# Mutating a minibinder against a Paraburkholderia serine/threonine kinase

A proline set in a helix marks this site on a Paraburkholderia serine/threonine protein kinase, with a β-strand running alongside. The binder is a 75-residue miniprotein with four strands and a helix. All structures and binding outcomes here come from computation, not measurement.

Target sequence (possibly one domain): MSDHPIYIVDRDATLEEAPELAARVMQWLEEQGIAAPSADAEVAFSPATHCAGANAKDWVEWLDQFNRCGVIAEIGRQVFHAGGNGVQGLECPQCQTVHDADDVDWGEAVGGWYEEQDDRLACPACEKSSSITDWRFSEMEWGFGNLGFAFDGFGVEQKLGDAISEVLGHRVVIVYRAI

Starting binder: MIIRSYTFKTDDGYTVTVILLPLPDGRVRLFISIYAPNGRGLMYVAVFENAPDDEQDEIVEEKVEEAIERFKARQ

The predicted pose of the binder on its target:
Amino acid sequence: MSDHPIYIVDRDATLEEAPELAARVMQWLEEQGIAAPSADAEVAFSPATHCAGANAKDWVEWLDQFNRCGVIAEIGRQVFHAGGNGVQGLECPQCQTVHDADDVDWGEAVGGWYEEQDDRLACPACEKSSSITDWRFSEMEWGFGNLGFAFDGFGVEQKLGDAISEVLGHRVVIVYRAI
Amino acid sequence: MIIRSYTFKTDDGYTVTVILLPLPDGRVRLFISIYAPNGRGLMYVAVFENAPDDEQDEIVEEKVEEAIERFKARQ
């Protein structure tokens, strides 16, 4: 299990289209020299299928100097977050009021999203309801999607996120681990 | 640029997507998506030397079996 992956999460991919989109992104990463297939067959079937490529340093803020770099595509309806602390505050997408997480039923809305049912969360301030996927989590980004790319040992930033978004044709979110 | 892409379901409910893609050096890239009944999935990768269709089908079948076994072992 990776200790501190950074995720690039596709916000729009359906579960059905996720495998071909994943292949497209992984192939694009190889073509750009950002990632390379692992040379060790055991590593190729581990949690990471790719290591850092020769050009990776041109695309990220930093790289792990001990070669503990890995990339893998994760497929399936998930809430992606880099681990860490409990949710403390949520910002309504309509009125931008920040609510204490204890004051809203965000867990019920997340459950609704998982089940492909009602995922809306009502704002106590403006009384409008919006999908939990549109709410902003105050301390850290959360990703809701069917397709995510786990980058371990890569200092992922907006440049790589924007490029992968263009390859996908979809919105993405970068999910960082808070320390 | 995808040579072939297909999806099937195993008897125990796994959805498997196989994607083959030519590489510039003449080899074939193989992506294997394993998606479990519990809603979690991973994409595995392999490469092999281009081969006649019946030999290629055998290689792909072996790699798919390996991917499913490794996925199950992680669970």

At the start, the binder's sheet covers target Pro19 and Ala23, while binder Gly41 and Met43 in strand 4 pair with the backbone of target Ile75 and Ala73. Each round mutates the incumbent, the best binder so far. Residues belong to the binder unless marked as the target's.

## Round 1: Thr17→Leu

Once Thr17→Leu is made, the binder is predicted to bind far more loosely. Thr17 in strand 2 rests on target Pro19, whereas the variant cannot be placed reliably. Leucine may be too long for this spot. The starting design stays.

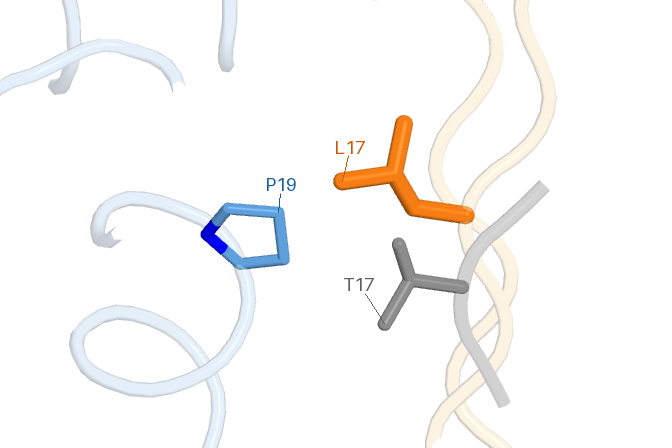
Thr17→Leu beside target Pro19, with the old side chain gray, the new one orange and the target blue. Throughout, dashed lines are the polar contacts of just the one model drawn; only those that persist from model to model count as bonds in the text.

## Round 2: Leu42→Gly and Glu66→Asp

The verdict on Leu42→Gly with Glu66→Asp: much worse predicted binding. Leu42 in strand 4 lies against target Ile72 and Glu74, while Glu66 in the helix has no steady partner. No convincing complex forms, and both mutations are dropped. Glycine could cost packing and loosen the strand, but this round cannot separate the two changes.

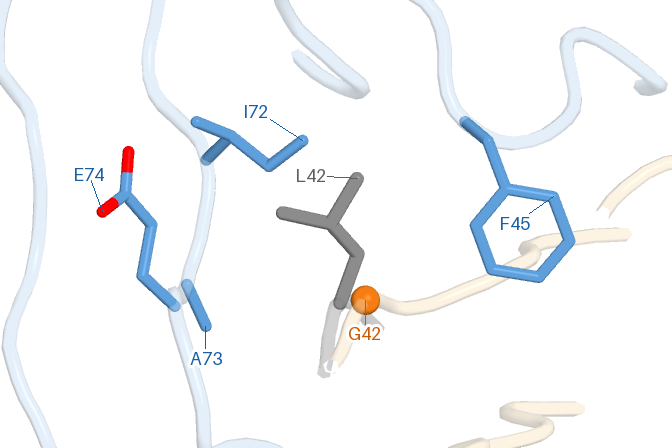
Leu42→Gly with target Phe45, Ile72, Ala73 and Glu74.

## Round 3: Leu42→Arg

Leu42→Arg, set against the incumbent, is predicted to give a far weaker binder. Although arginine could in principle pair with target Glu74, the variant finds no dependable position and is discarded. Leucine's nonpolar contact with target Ile72 probably matters more.

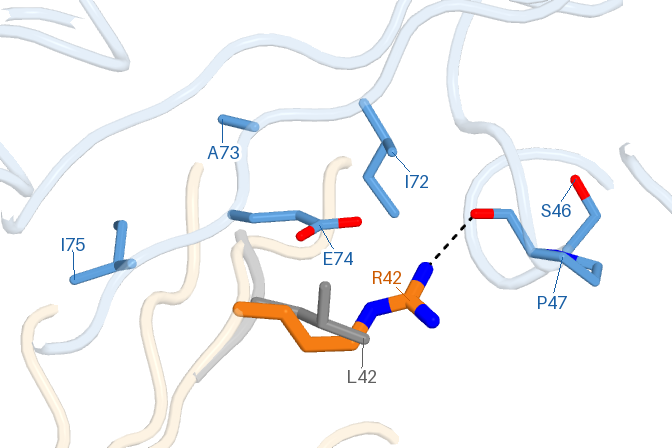
Leu42→Arg with target Ser46, Pro47 and Ile72 through Ile75.

## Round 4: Gly39→Thr

With Gly39→Thr in place, the binder is expected to bind about as before. This loop glycine only grazes target Ile75, Gly76 and Arg77, and threonine grazes just the first. Nearby contacts shift, including the loss of Arg40's hydrogen bond to target Gln78. The incumbent stays.

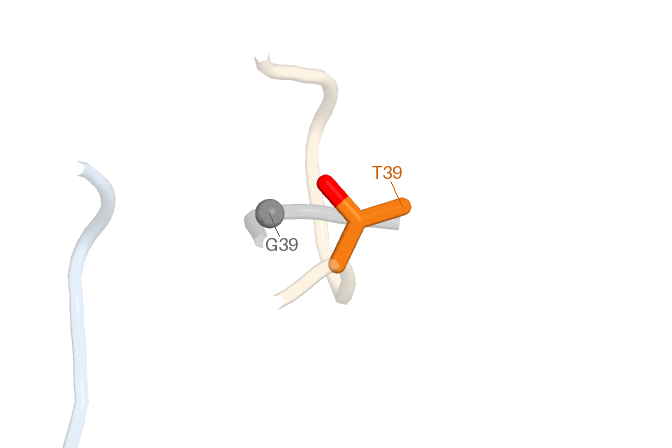
Gly39→Thr, with the old binder laid onto the new pose and no target residue near enough to draw.

## Round 5: Arg40→Asn and Met43→Tyr

For Arg40→Asn with Met43→Tyr, the prediction is far worse binding. Arg40 hydrogen-bonds from its loop to target Gln78, and Met43 nestles among target Pro19, Ala22, Ala23 and Ile75. The variant's placement is uncertain, and it is dropped. A rigid ring may overfill that niche, though either mutation could be responsible.

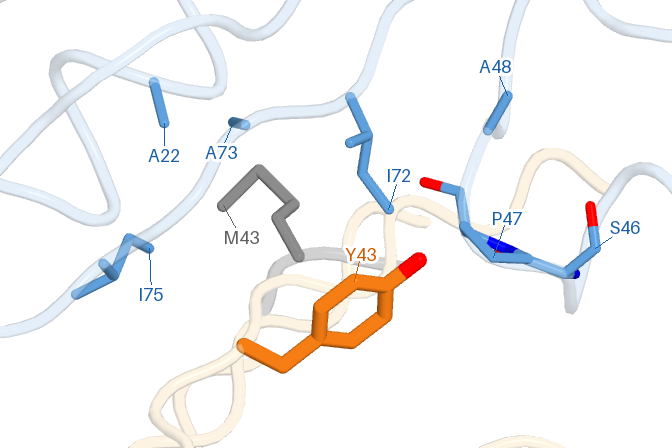
Met43→Tyr laid onto the earlier pose, with target residues including Ala22, Ala73 and Ile75.

## Round 6: Arg40→Thr and Gly41→Trp

Compared with the incumbent, Arg40→Thr with Gly41→Trp is a much weaker binder in the model. Gly41 pairs with the backbone of target Ile75, next to Arg40's contact with target Gln78. The variant docks unconvincingly and is set aside. Tryptophan might obstruct strand pairing, but its effect is not isolated.

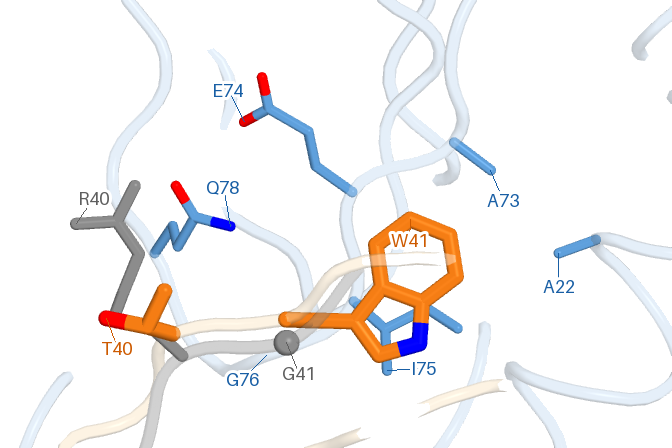
Gly41→Trp and Arg40→Thr laid onto the earlier pose, near target Glu74, Ile75, Gly76 and Gln78.

## Round 7: Leu21→Met and Phe31→Val

Once Leu21→Met and Phe31→Val are introduced, predicted binding becomes far looser. Leu21 in strand 2 touches target Gln27, and Phe31 in strand 3 covers target Ala23 and Met26. No reliable arrangement replaces these contacts, perhaps because the pair fits the target helix poorly. Neither mutation is kept.

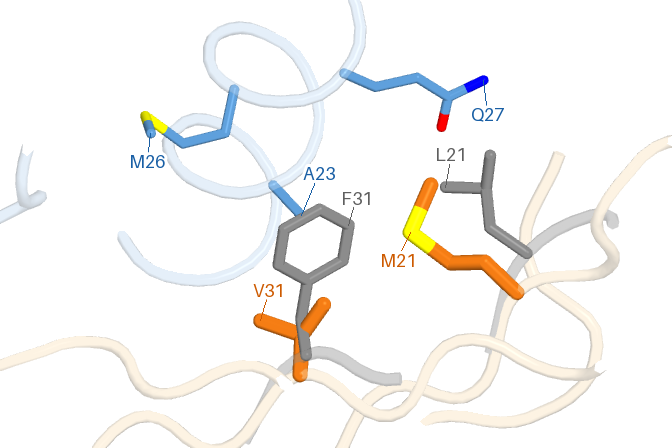
Phe31→Val and Leu21→Met with target Ala23, Met26 and Gln27.

## Round 8: Phe31→Leu

The result for Phe31→Leu alone: far worse predicted binding. Leucine keeps the position opposite target Ala23 and Met26 hydrophobic, yet the binder no longer settles into a clear position. The ring's reach and flat face appear to matter, which would also fit the valine variant. Phe31 stays.

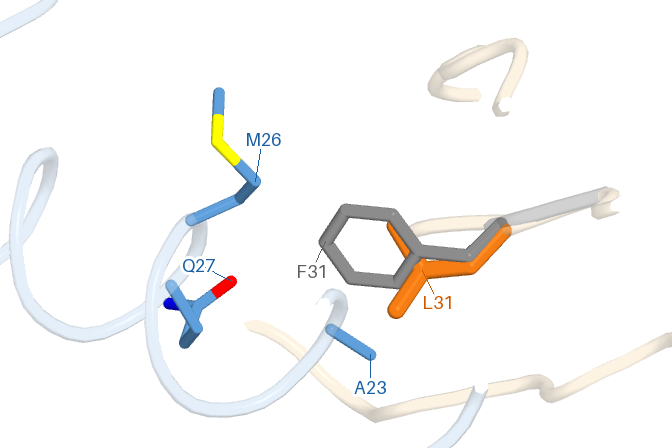
Phe31→Leu laid onto the earlier pose, with target Ala23, Met26 and Gln27.

## Round 9: Val45→His

Val45→His, next to the incumbent, is computed to be a far weaker binder. Valine in strand 4 sits against target Thr49 and His50. Histidine keeps both partners and adds target Pro37, so the contacts do not explain the loss. Valine is retained.

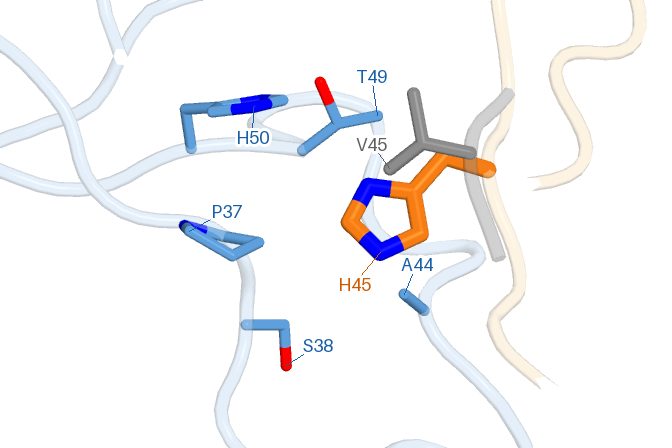
Val45→His with target Pro37, Ser38, Ala44, Thr49 and His50.

## Round 10: Met43→Gln

With Met43→Gln installed, the binder is predicted to bind more tightly. Like methionine, glutamine touches target Ala22 and Ala23 and pairs with the backbone of target Ala73. It also hydrogen-bonds to the backbone of target Pro19 and Ala23. A similarly slim chain with an amide tip plausibly satisfies polar groups without crowding them. Elsewhere, target Glu20 loses a hydrogen bond from Ser5 and gains contact with Ile2. This variant becomes the incumbent.

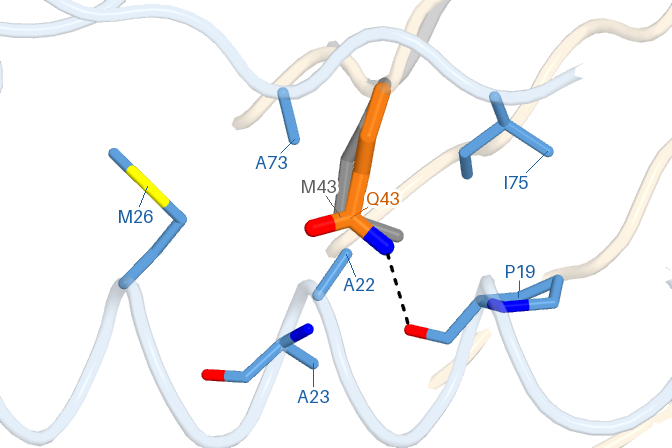
Met43→Gln with target Pro19, Ala22, Ala23, Met26, Ala73 and Ile75.

## Round 11: Arg29→Glu

For Arg29→Glu, the computed answer is much worse binding. Arg29 in strand 3 forms a salt bridge with target Glu30, and the variant has no trustworthy placement. Reversing the charge likely turns attraction into repulsion. Arg29 stays.

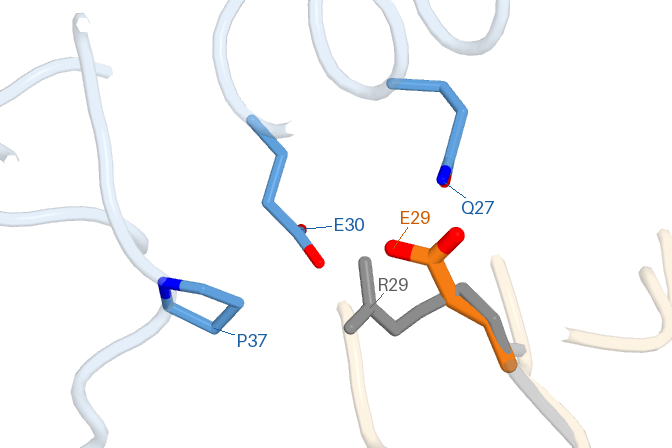
Arg29→Glu laid onto the earlier pose, with target Gln27, Glu30 and Pro37.

## Round 12: Lys63→Leu

Set against the incumbent, Lys63→Leu is predicted to be a weaker binder. Lys63 in the helix has no lasting target contact. Leucine reaches target Phe45, as do binder Tyr44 and Glu66 in this variant. The added packing leaves the decline unexplained, and the mutation is dropped.

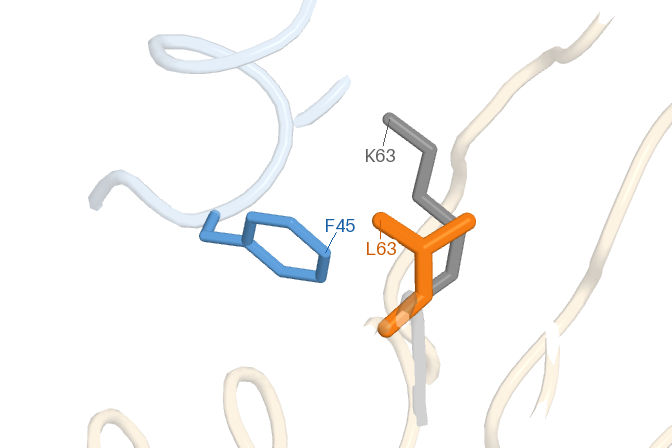
Lys63→Leu with target Phe45.

## Round 13: Ala36→Lys and Arg70→Ala

Once Ala36→Lys and Arg70→Ala are made, the binder is predicted to bind far more tightly. Neither position has much direct contact. In the loop, Ala36 has no steady partner and lysine only brushes target Leu15 and Gly76. In the helix, Arg70 skims target Ala48 and alanine skims target Ala44.

The gain may be indirect: Pro37 now makes a backbone hydrogen bond with target Arg77, and Tyr35 trades target Gly76 for target Pro19 and Ile75. Neither mutation can be credited alone, and both join Gln43 in the new incumbent.

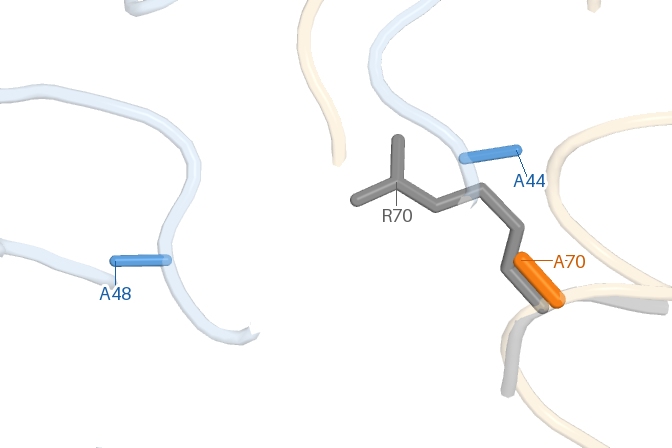
Arg70→Ala with target Ala44 and Ala48.

## Round 14: Leu21→Tyr and Glu66→Asp

The verdict on Leu21→Tyr with Glu66→Asp: about the same predicted binding. Tyrosine meets target Gln27 as leucine does. Glu66 sits near the like-charged target Glu42, whereas aspartate touches target Phe45. Ala46 and Val47 also gain contacts with target Glu42, without evident benefit. The incumbent stays.

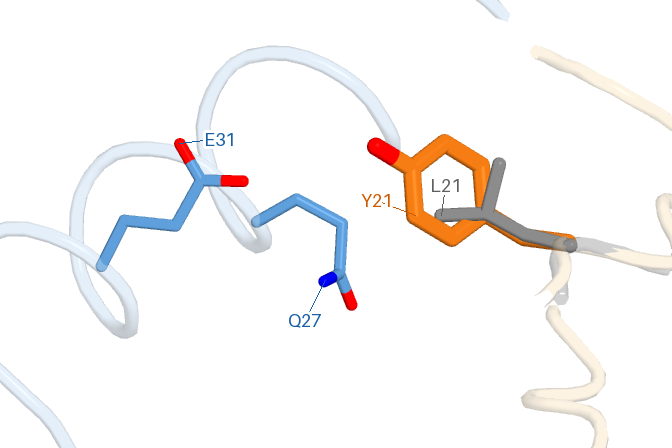
Leu21→Tyr with target Gln27 and Glu31.

## Round 15: Asn38→Arg

Asn38→Arg, compared with the incumbent, is modelled as a roughly equivalent binder. The loop asparagine touches target Arg77 and Tyr114, hydrogen-bonding to the latter's backbone. Arginine keeps these contacts and adds salt bridges to target Glu115 and Glu116. The cost of desolvating and ordering a long side chain may cancel their value. Asn38 stays.

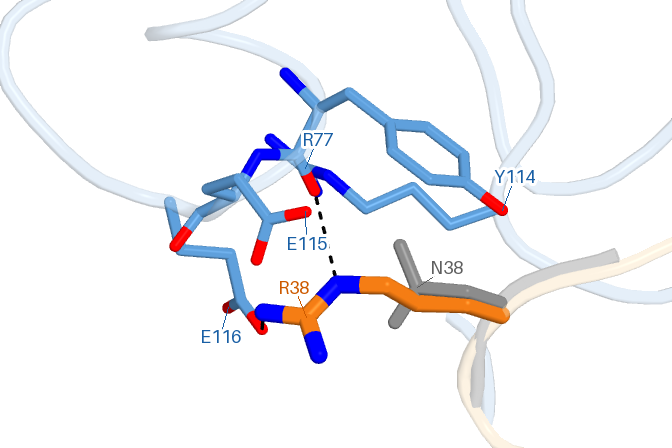
Asn38→Arg with target Arg77, Tyr114, Glu115 and Glu116.

## Round 16: Ala70→Met

With Ala70→Met in place, the binder is expected to bind much as before. Methionine turns a glancing contact with target Ala44 into real packing, but this patch seems to contribute little. Alanine is retained.

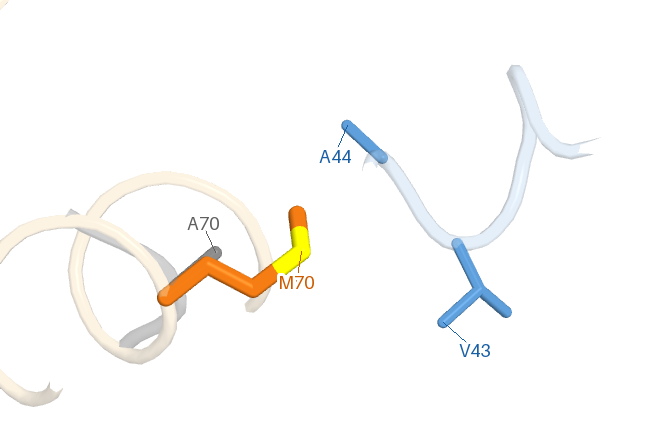
Ala70→Met with target Val43 and Ala44.

## Round 17: Glu66→Ala

For Glu66→Ala, the prediction is essentially unchanged binding. Alanine removes the negative charge near target Glu42 and makes no steady contact, suggesting that any repulsion there is mild. The mutation is not kept.

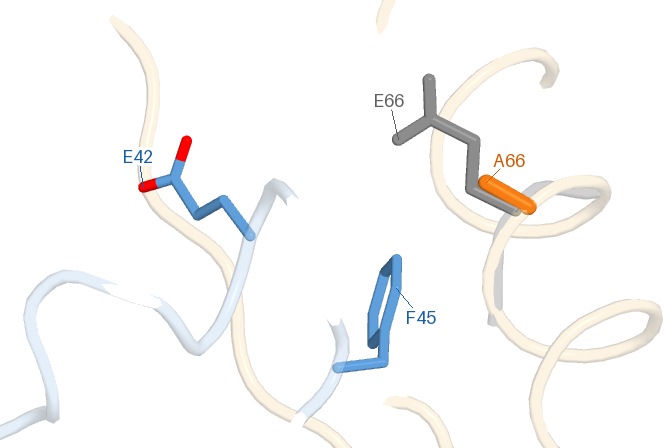
Glu66→Ala with target Glu42 and Phe45.

## Round 18: Glu66→Asp

Glu66→Asp alone, set against the incumbent, is predicted to be about equivalent. The shorter acid no longer lies close to target Glu42, finds no regular partner and is not carried forward. Its neutrality points to Leu42→Gly as the likelier cause in round 2, although the background differs.

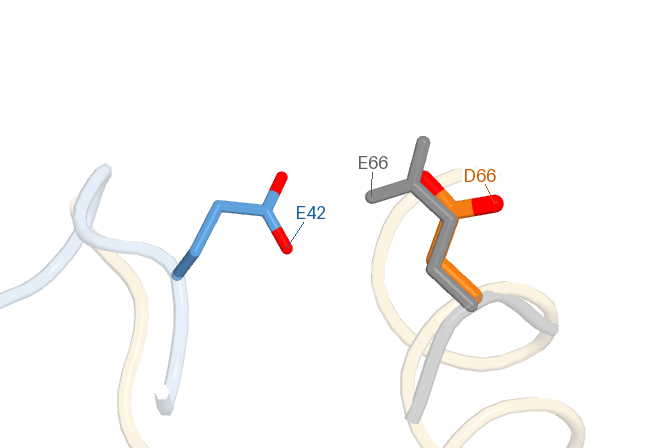
Glu66→Asp with target Glu42.

## The resulting design

The best design is the round 13 incumbent, carrying Ala36→Lys, Met43→Gln and Arg70→Ala. It is predicted to bind far better than the start, with a confidently modelled interface.

Final sequence: MIIRSYTFKTDDGYTVTVILLPLPDGRVRLFISIYKPNGRGLQYVAVFENAPDDEQDEIVEEKVEEAIEAFKARQ

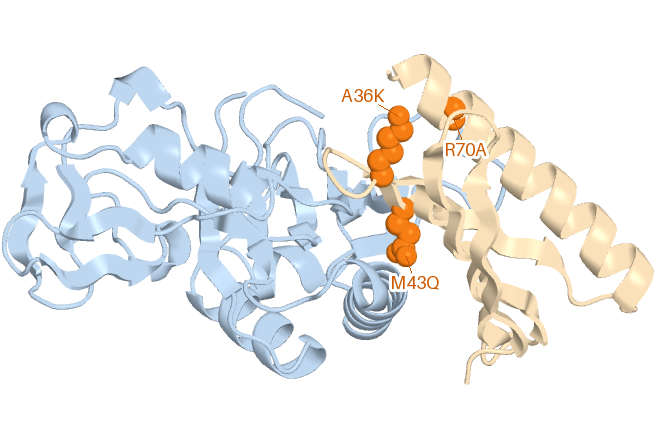
The whole final complex, with the target pale blue, the binder pale orange and side chains that differ from the start as orange spheres.

## What this target wants

The predictions favor a binder that covers the target helix around Pro19 and Ala23 while pairing with the neighboring strand and loop. Gln43 and Gly41 bond backbone to backbone with target Ala73 and Ile75, and Pro37 and Gly39 extend that pairing to target Arg77.

Against the helix, they favor a slim, hydrogen-bonding glutamine at binder position 43, an aromatic ring at 31, a small threonine at 17 and a positive charge at 29 facing target Glu30. Strand 4 does best with aliphatic Leu42 and Val45, and Lys36 and Ala70 are favored as a pair.

The predictions argue against leucine at 17, 31 or 63, an acid at 29, arginine at 42 and histidine at 45. Large rings at 41 or 43 and glycine at 42 are suspect, though seen only in double mutants. Extra contacts from positions 38, 66 and 70 bring no clear predicted gain, so the fit at the center of the site appears to deserve attention first.